# Fitting a minibinder to an HpcH/HpaI aldolase domain

A surface that mixes hydrophobic side chains with charged ones poses two problems at once: a binder has to cover the nonpolar patches, and it has to leave each nearby charge either a partner or access to water. The site studied here, on an HpcH/HpaI aldolase/citrate lyase domain-containing protein from Pseudomonadota, was such a surface. All structures and binding effects described below were predicted by computer, and none was measured in a laboratory.

Target sequence: MKNLLKEKLRKNIPFAGVTLNFGSIRATEILARSGFDFLMVDLQHGNFDKNSAMDSIHAILATDTVPLARISDNNPGAINDVLDAGAQGVVIPMVDNAEDARKAVRAALYSPLGKRSKGGSAPIIYGDDYAKKANDEIMIIVMIETADAVNNINNIFAVKGISACLVGTSDLSLDMDCSRDSEELRAAINKVIEAGEKYGVPVGSAVGSTAEITKFTEPKPAFYLISHDQGLLKSAAEMMAKDLKLAMKHKE

Starting binder: MTLEEVLKKYEELLRRARKMLERVREDEKSGGKFTEEQKRFAEYWYLFLQRRYREVLREYEEEKRRQ

The 67-residue binder had two helices. The first ran past the target's Arg33, Ala62, Thr63 and Asp64 toward Ile124 and Asp128. The second returned across the target's Ile124, Ile125, His58 and Asp55 to Ile25, Arg26 and Glu29. Each mutant was made from, and compared with, the best design so far, called the baseline.

1. Y10W, in the first helix, greatly reduced predicted binding. Tryptophan rested on the target's Ala62 as tyrosine had, but the binder's Lys9 lost contact with that alanine, and its Met1 lost both packing and a backbone hydrogen bond with the target's Arg33. The larger ring may have displaced this end of the binder.

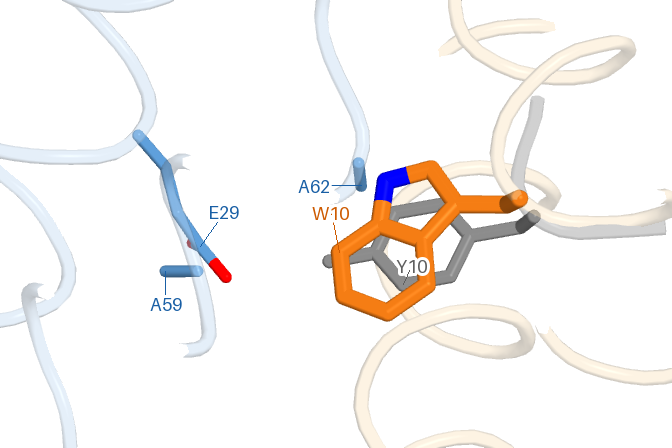
Y10W, with the old side chain in gray, the new one in orange, and target residues Glu29, Ala59 and Ala62 in blue. In every panel, a dashed line is a polar contact in that particular model; the description keeps to bonds found in a majority of the models.

2. With L13M, predicted binding was essentially unchanged. The flexible methionine kept this first-helix position against the target's Ala62 and also reached Leu61, but the extra contact brought no clear benefit, so leucine stayed.

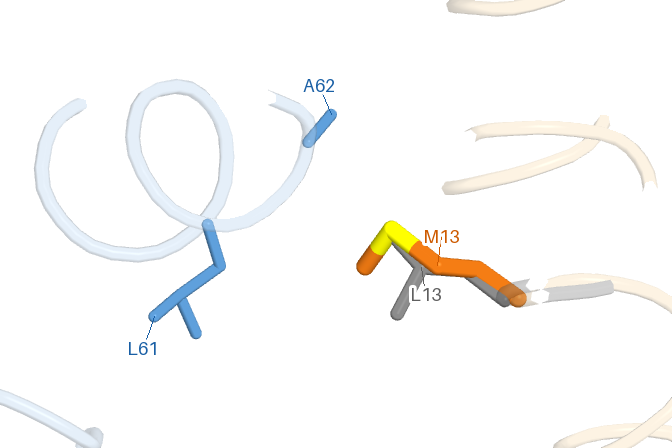
L13M beside the target's Leu61 and Ala62.

3. K9I and M20L, both in the first helix, were together expected to hurt binding severely. Ile9 still touched the target's Ala62 and Thr63 but could not replace lysine's salt bridge to Asp64. Leu20 stayed on the target's Ile124, while the binder's Phe34 left it and Gln38 lost its hydrogen bond to the target's Gly120 backbone. Either edit could have been responsible.

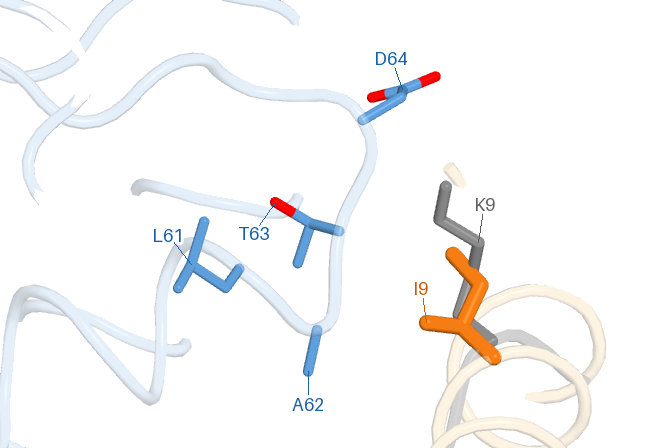
K9I with target residues Leu61, Ala62, Thr63 and Asp64.

4. Pairing K9W with F48L sharply reduced predicted binding. Trp9 lay against the target's Thr63 and Asp64 without a salt bridge. In the second helix, Phe48 had covered the target's Ile25 and His58, whereas leucine only grazed His58. The binder's Met1 also lost its hold on the target's Arg33, and new contacts elsewhere did not compensate. The effects of the two edits could not be separated.

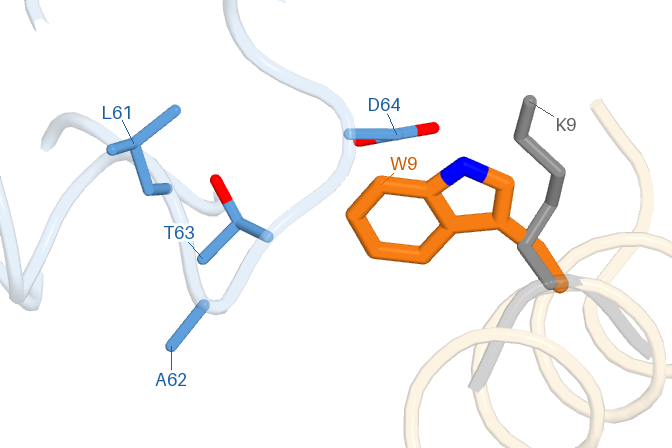
K9W, with the old binder overlaid on the new pose, near the target's Leu61, Ala62, Thr63 and Asp64.

5. L14I made no appreciable difference to predicted binding. Neither side chain at this first-helix position touched the target consistently, and the starting design remained the baseline.

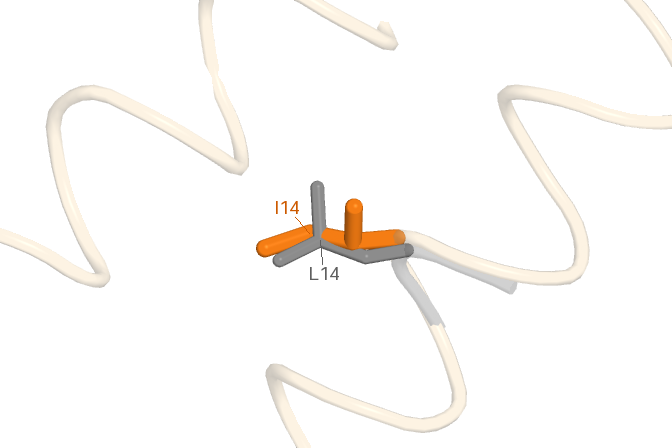
L14I, with no target residue near enough to be drawn.

6. Y44R, in the second helix, improved predicted binding. Tyrosine's hydrogen bond to the target's Asp55 disappeared and arginine found no stable partner, although the binder's Phe48 now packed against Asp55. A positive charge near that aspartate may have been favorable, but the contacts did not clearly explain the gain. This mutant became the baseline.

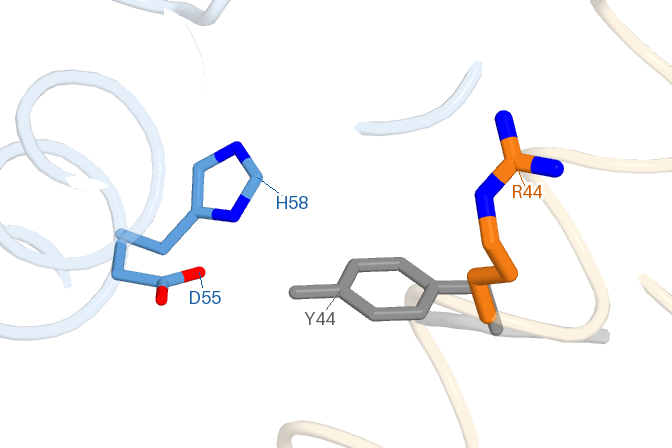
Y44R near the target's Asp55 and His58.

7. Predicted binding fell steeply with R52M. Arg52, in the second helix, had both leaned on the target's Ile25 and formed a salt bridge with Glu29. Methionine touched both residues but supplied no charge. The binder's Glu55 now sat close to the target's Glu29, and its Glu59 lost a salt bridge to the target's Arg26. Arginine had probably been offsetting the negative charges gathered here.

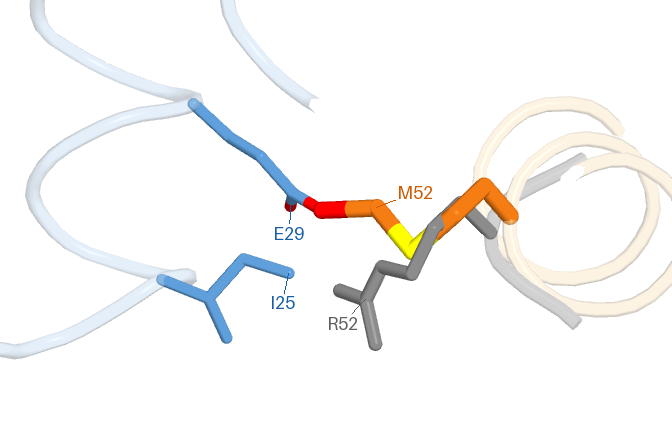
R52M with target residues Ile25 and Glu29.

8. M20S was expected to hurt binding. Serine made a hydrogen bond to the backbone of the target's Ile124 but gave up methionine's packing against that residue. An exposed hydrogen bond competes with water, so it may have been worth less than the nonpolar contact it replaced.

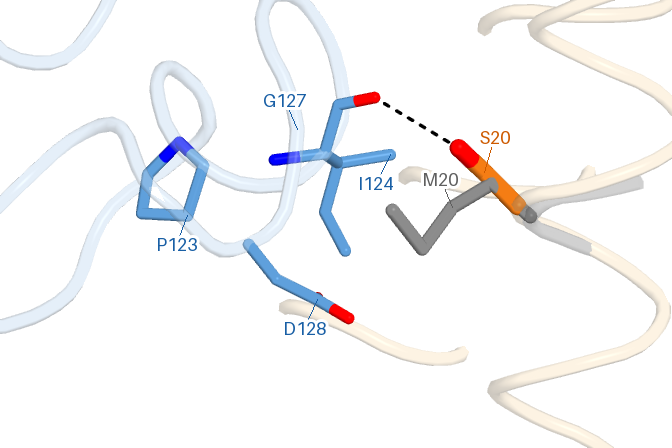
M20S beside the target's Pro123, Ile124, Gly127 and Asp128.

9. F48P caused a large reduction in predicted binding. The phenyl ring had spanned the target's Ile25, Asp55 and His58, and proline kept none of these contacts. Proline also lacks the backbone amide hydrogen that a helix uses for bonding, so strain in the second helix may have added to the loss.

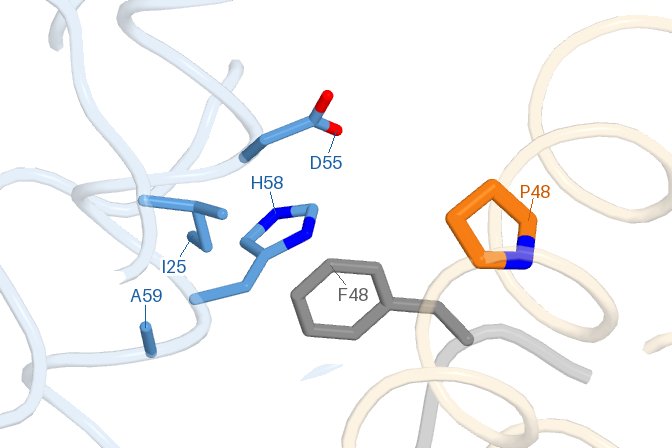
F48P with target residues Ile25, Asp55, His58 and Ala59.

10. R16H and W45Y together improved predicted binding. In the first helix, His16 gave up the hydrogen bond that arginine had made to the target's Ile125 backbone. In the second, Tyr45 lay on the target's His58 and Ile125 just as tryptophan had. The binder's Phe41 newly reached the target's Met54, and its Phe48 the target's Ala59. The smaller ring may have let these neighbors settle closer, though neither edit was tested alone. Both joined Y44R in the baseline.

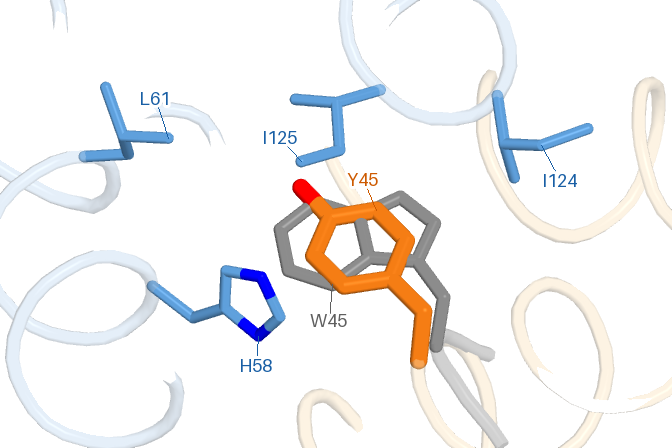
W45Y among the target's His58, Leu61, Ile124 and Ile125.

11. K9R left predicted binding about the same. Arginine reproduced lysine's contacts with the target: packing against Ala62, a hydrogen bond to the Thr63 backbone and a salt bridge to Asp64. Either long, positive side chain appeared to serve, and lysine was retained.

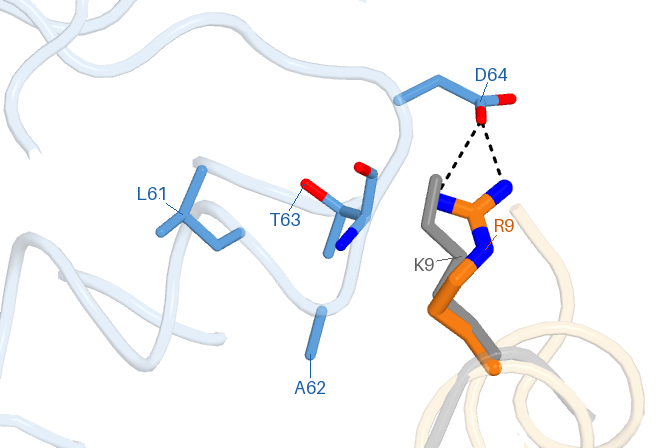
K9R near target residues Leu61, Ala62, Thr63 and Asp64.

12. E5R was expected neither to help nor to hurt. Glutamate, early in the first helix, had made no lasting contact, whereas arginine formed a salt bridge with the target's Asp64. That aspartate already paired with the binder's Lys9, which may explain why a second partner added little. The edit was not kept.

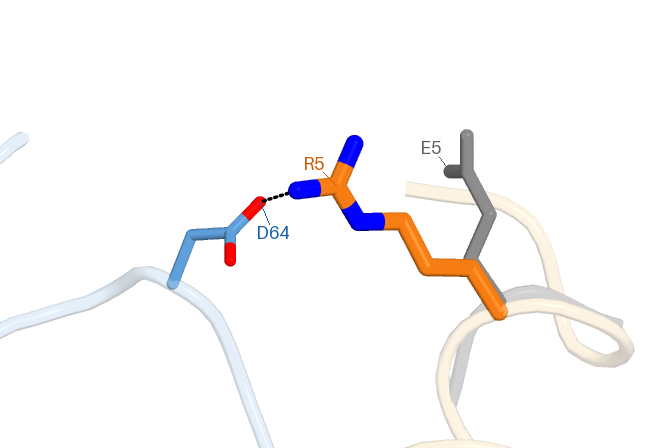
E5R and the target's Asp64.

13. Predicted binding was effectively unchanged by E37A. Glutamate and alanine alike only brushed the target's Ser121 from the second helix, suggesting that this side chain contributed little. The baseline stood.

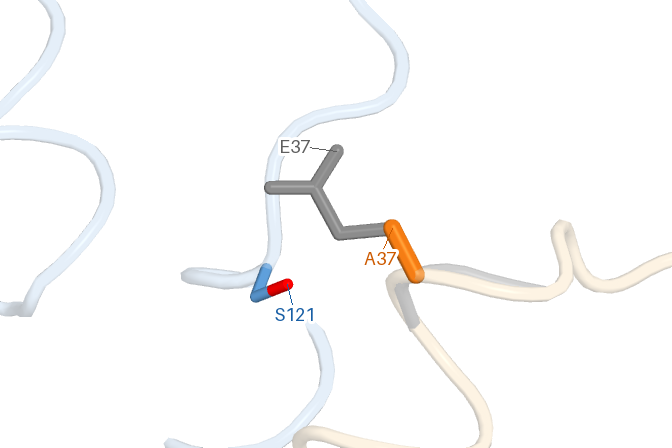
E37A beside the target's Ser121.

14. The mutant carrying E12K and M20Y roughly matched the baseline in predicted binding. Position 12, in the first helix, stayed clear of the target. Tyr20 preserved the contact with the target's Ile124, extended to Pro123 and hydrogen-bonded to Asp128. Nearby, the binder's Gln38 and Ala42 gained contacts while its Phe34 came away from the target's Ile124. Gains and losses may have canceled, and neither edit was carried forward.

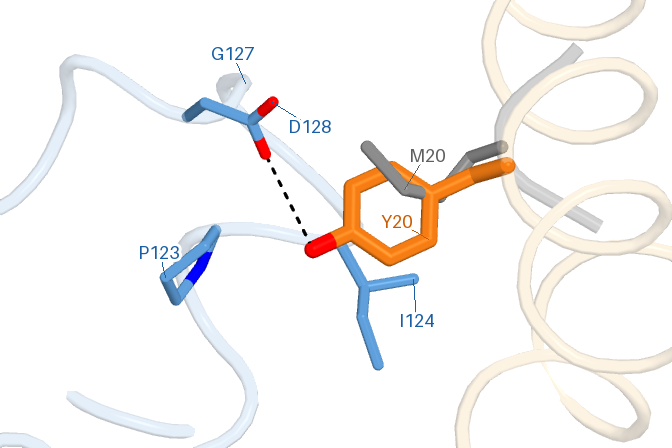
M20Y with target residues Pro123, Ile124, Gly127 and Asp128.

15. K33E had little effect on predicted binding. This charge reversal lay in the loop between the binder's helices, where neither residue engaged the target, and it was not adopted.

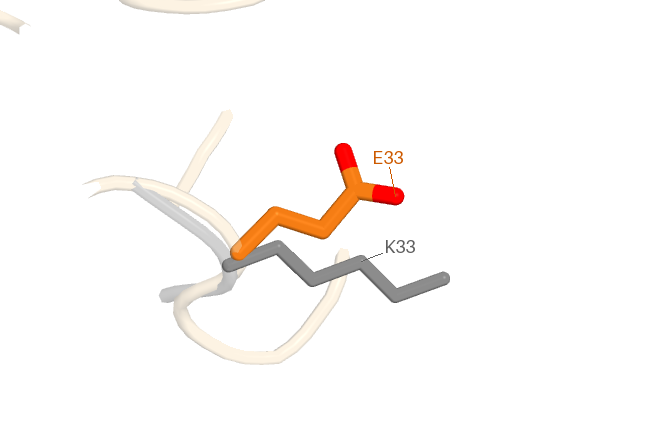
K33E, with no target residue close enough to appear.

16. A42L left predicted binding practically unchanged. Leucine reached from the second helix to pack against the target's Ile124, which alanine had scarcely touched. The binder's Met20, Phe34, Gln38 and Phe41 already surrounded that isoleucine, perhaps leaving little surface to bury. Alanine stayed.

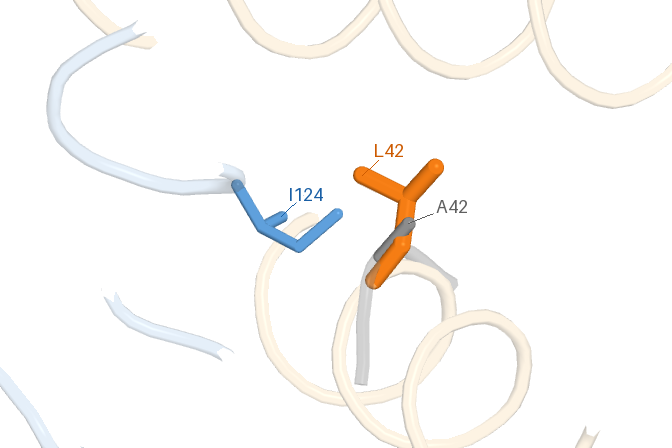
A42L next to the target's Ile124.

17. For E37R, predicted binding stayed level with the baseline. Arginine, like glutamate and alanine before it, made only glancing contact with the target's Ser121. The position seemed indifferent to charge, and glutamate was retained.

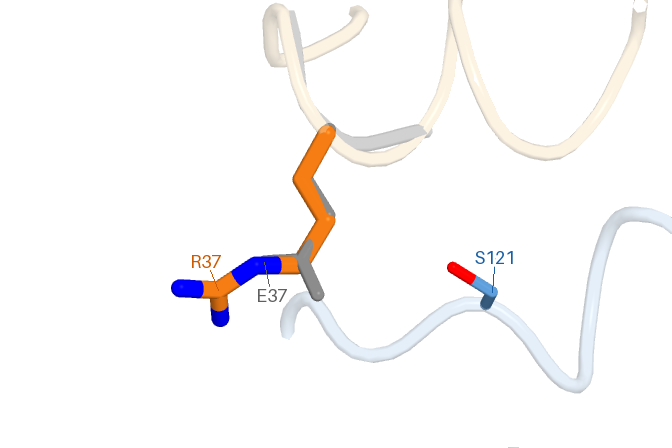
E37R beside the target's Ser121.

The best design overall carried R16H, Y44R and W45Y. Its predicted binding was greatly improved over the start, and its interface was modeled with confidence. In this final model, the binder's Arg44 rested against the target's Met54.

Final binder: MTLEEVLKKYEELLRHARKMLERVREDEKSGGKFTEEQKRFAERYYLFLQRRYREVLREYEEEKRRQ

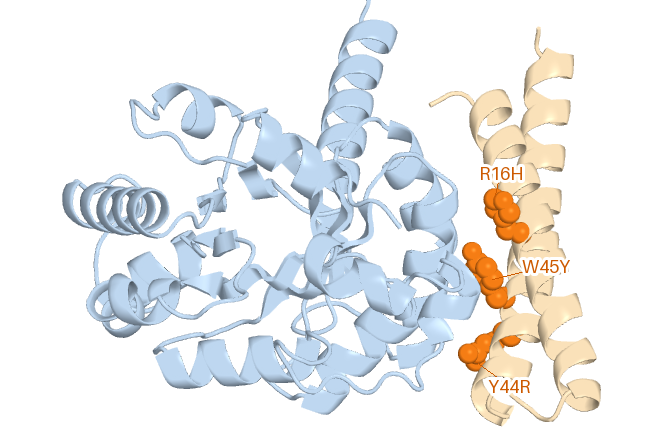
The whole final complex, with the target in pale blue, the binder in pale orange, and the side chains changed by R16H, Y44R and W45Y as orange spheres.

Taken together, the predictions favored a binder with an aromatic center. Its Phe41, Tyr45 and Phe48 gathered around the target's His58 and spread onto Ile25, Met54, Ala59, Ile124 and Ile125. Arginine was preferred to tyrosine at binder position 44, and Tyr45 was favored in combination with His16. Position 20 appeared to need a side chain large enough to pack against the target's Ile124, such as methionine.

Around that center, the favored designs paired charges: lysine or arginine at position 9 with the target's Asp64, and Arg52 with the target's Glu29. The binder's Arg23 and Glu59 also formed salt bridges, the former with the target's Asp128 and the latter with its Arg26 and Arg33, though neither was edited. The predictions argued against tryptophan at position 10, serine at 20, proline at 48 and methionine at 52, and against both double edits that removed the charge at 9. Adding contacts to target residues that were already engaged, or changing charges at the rim, brought no clear predicted gain.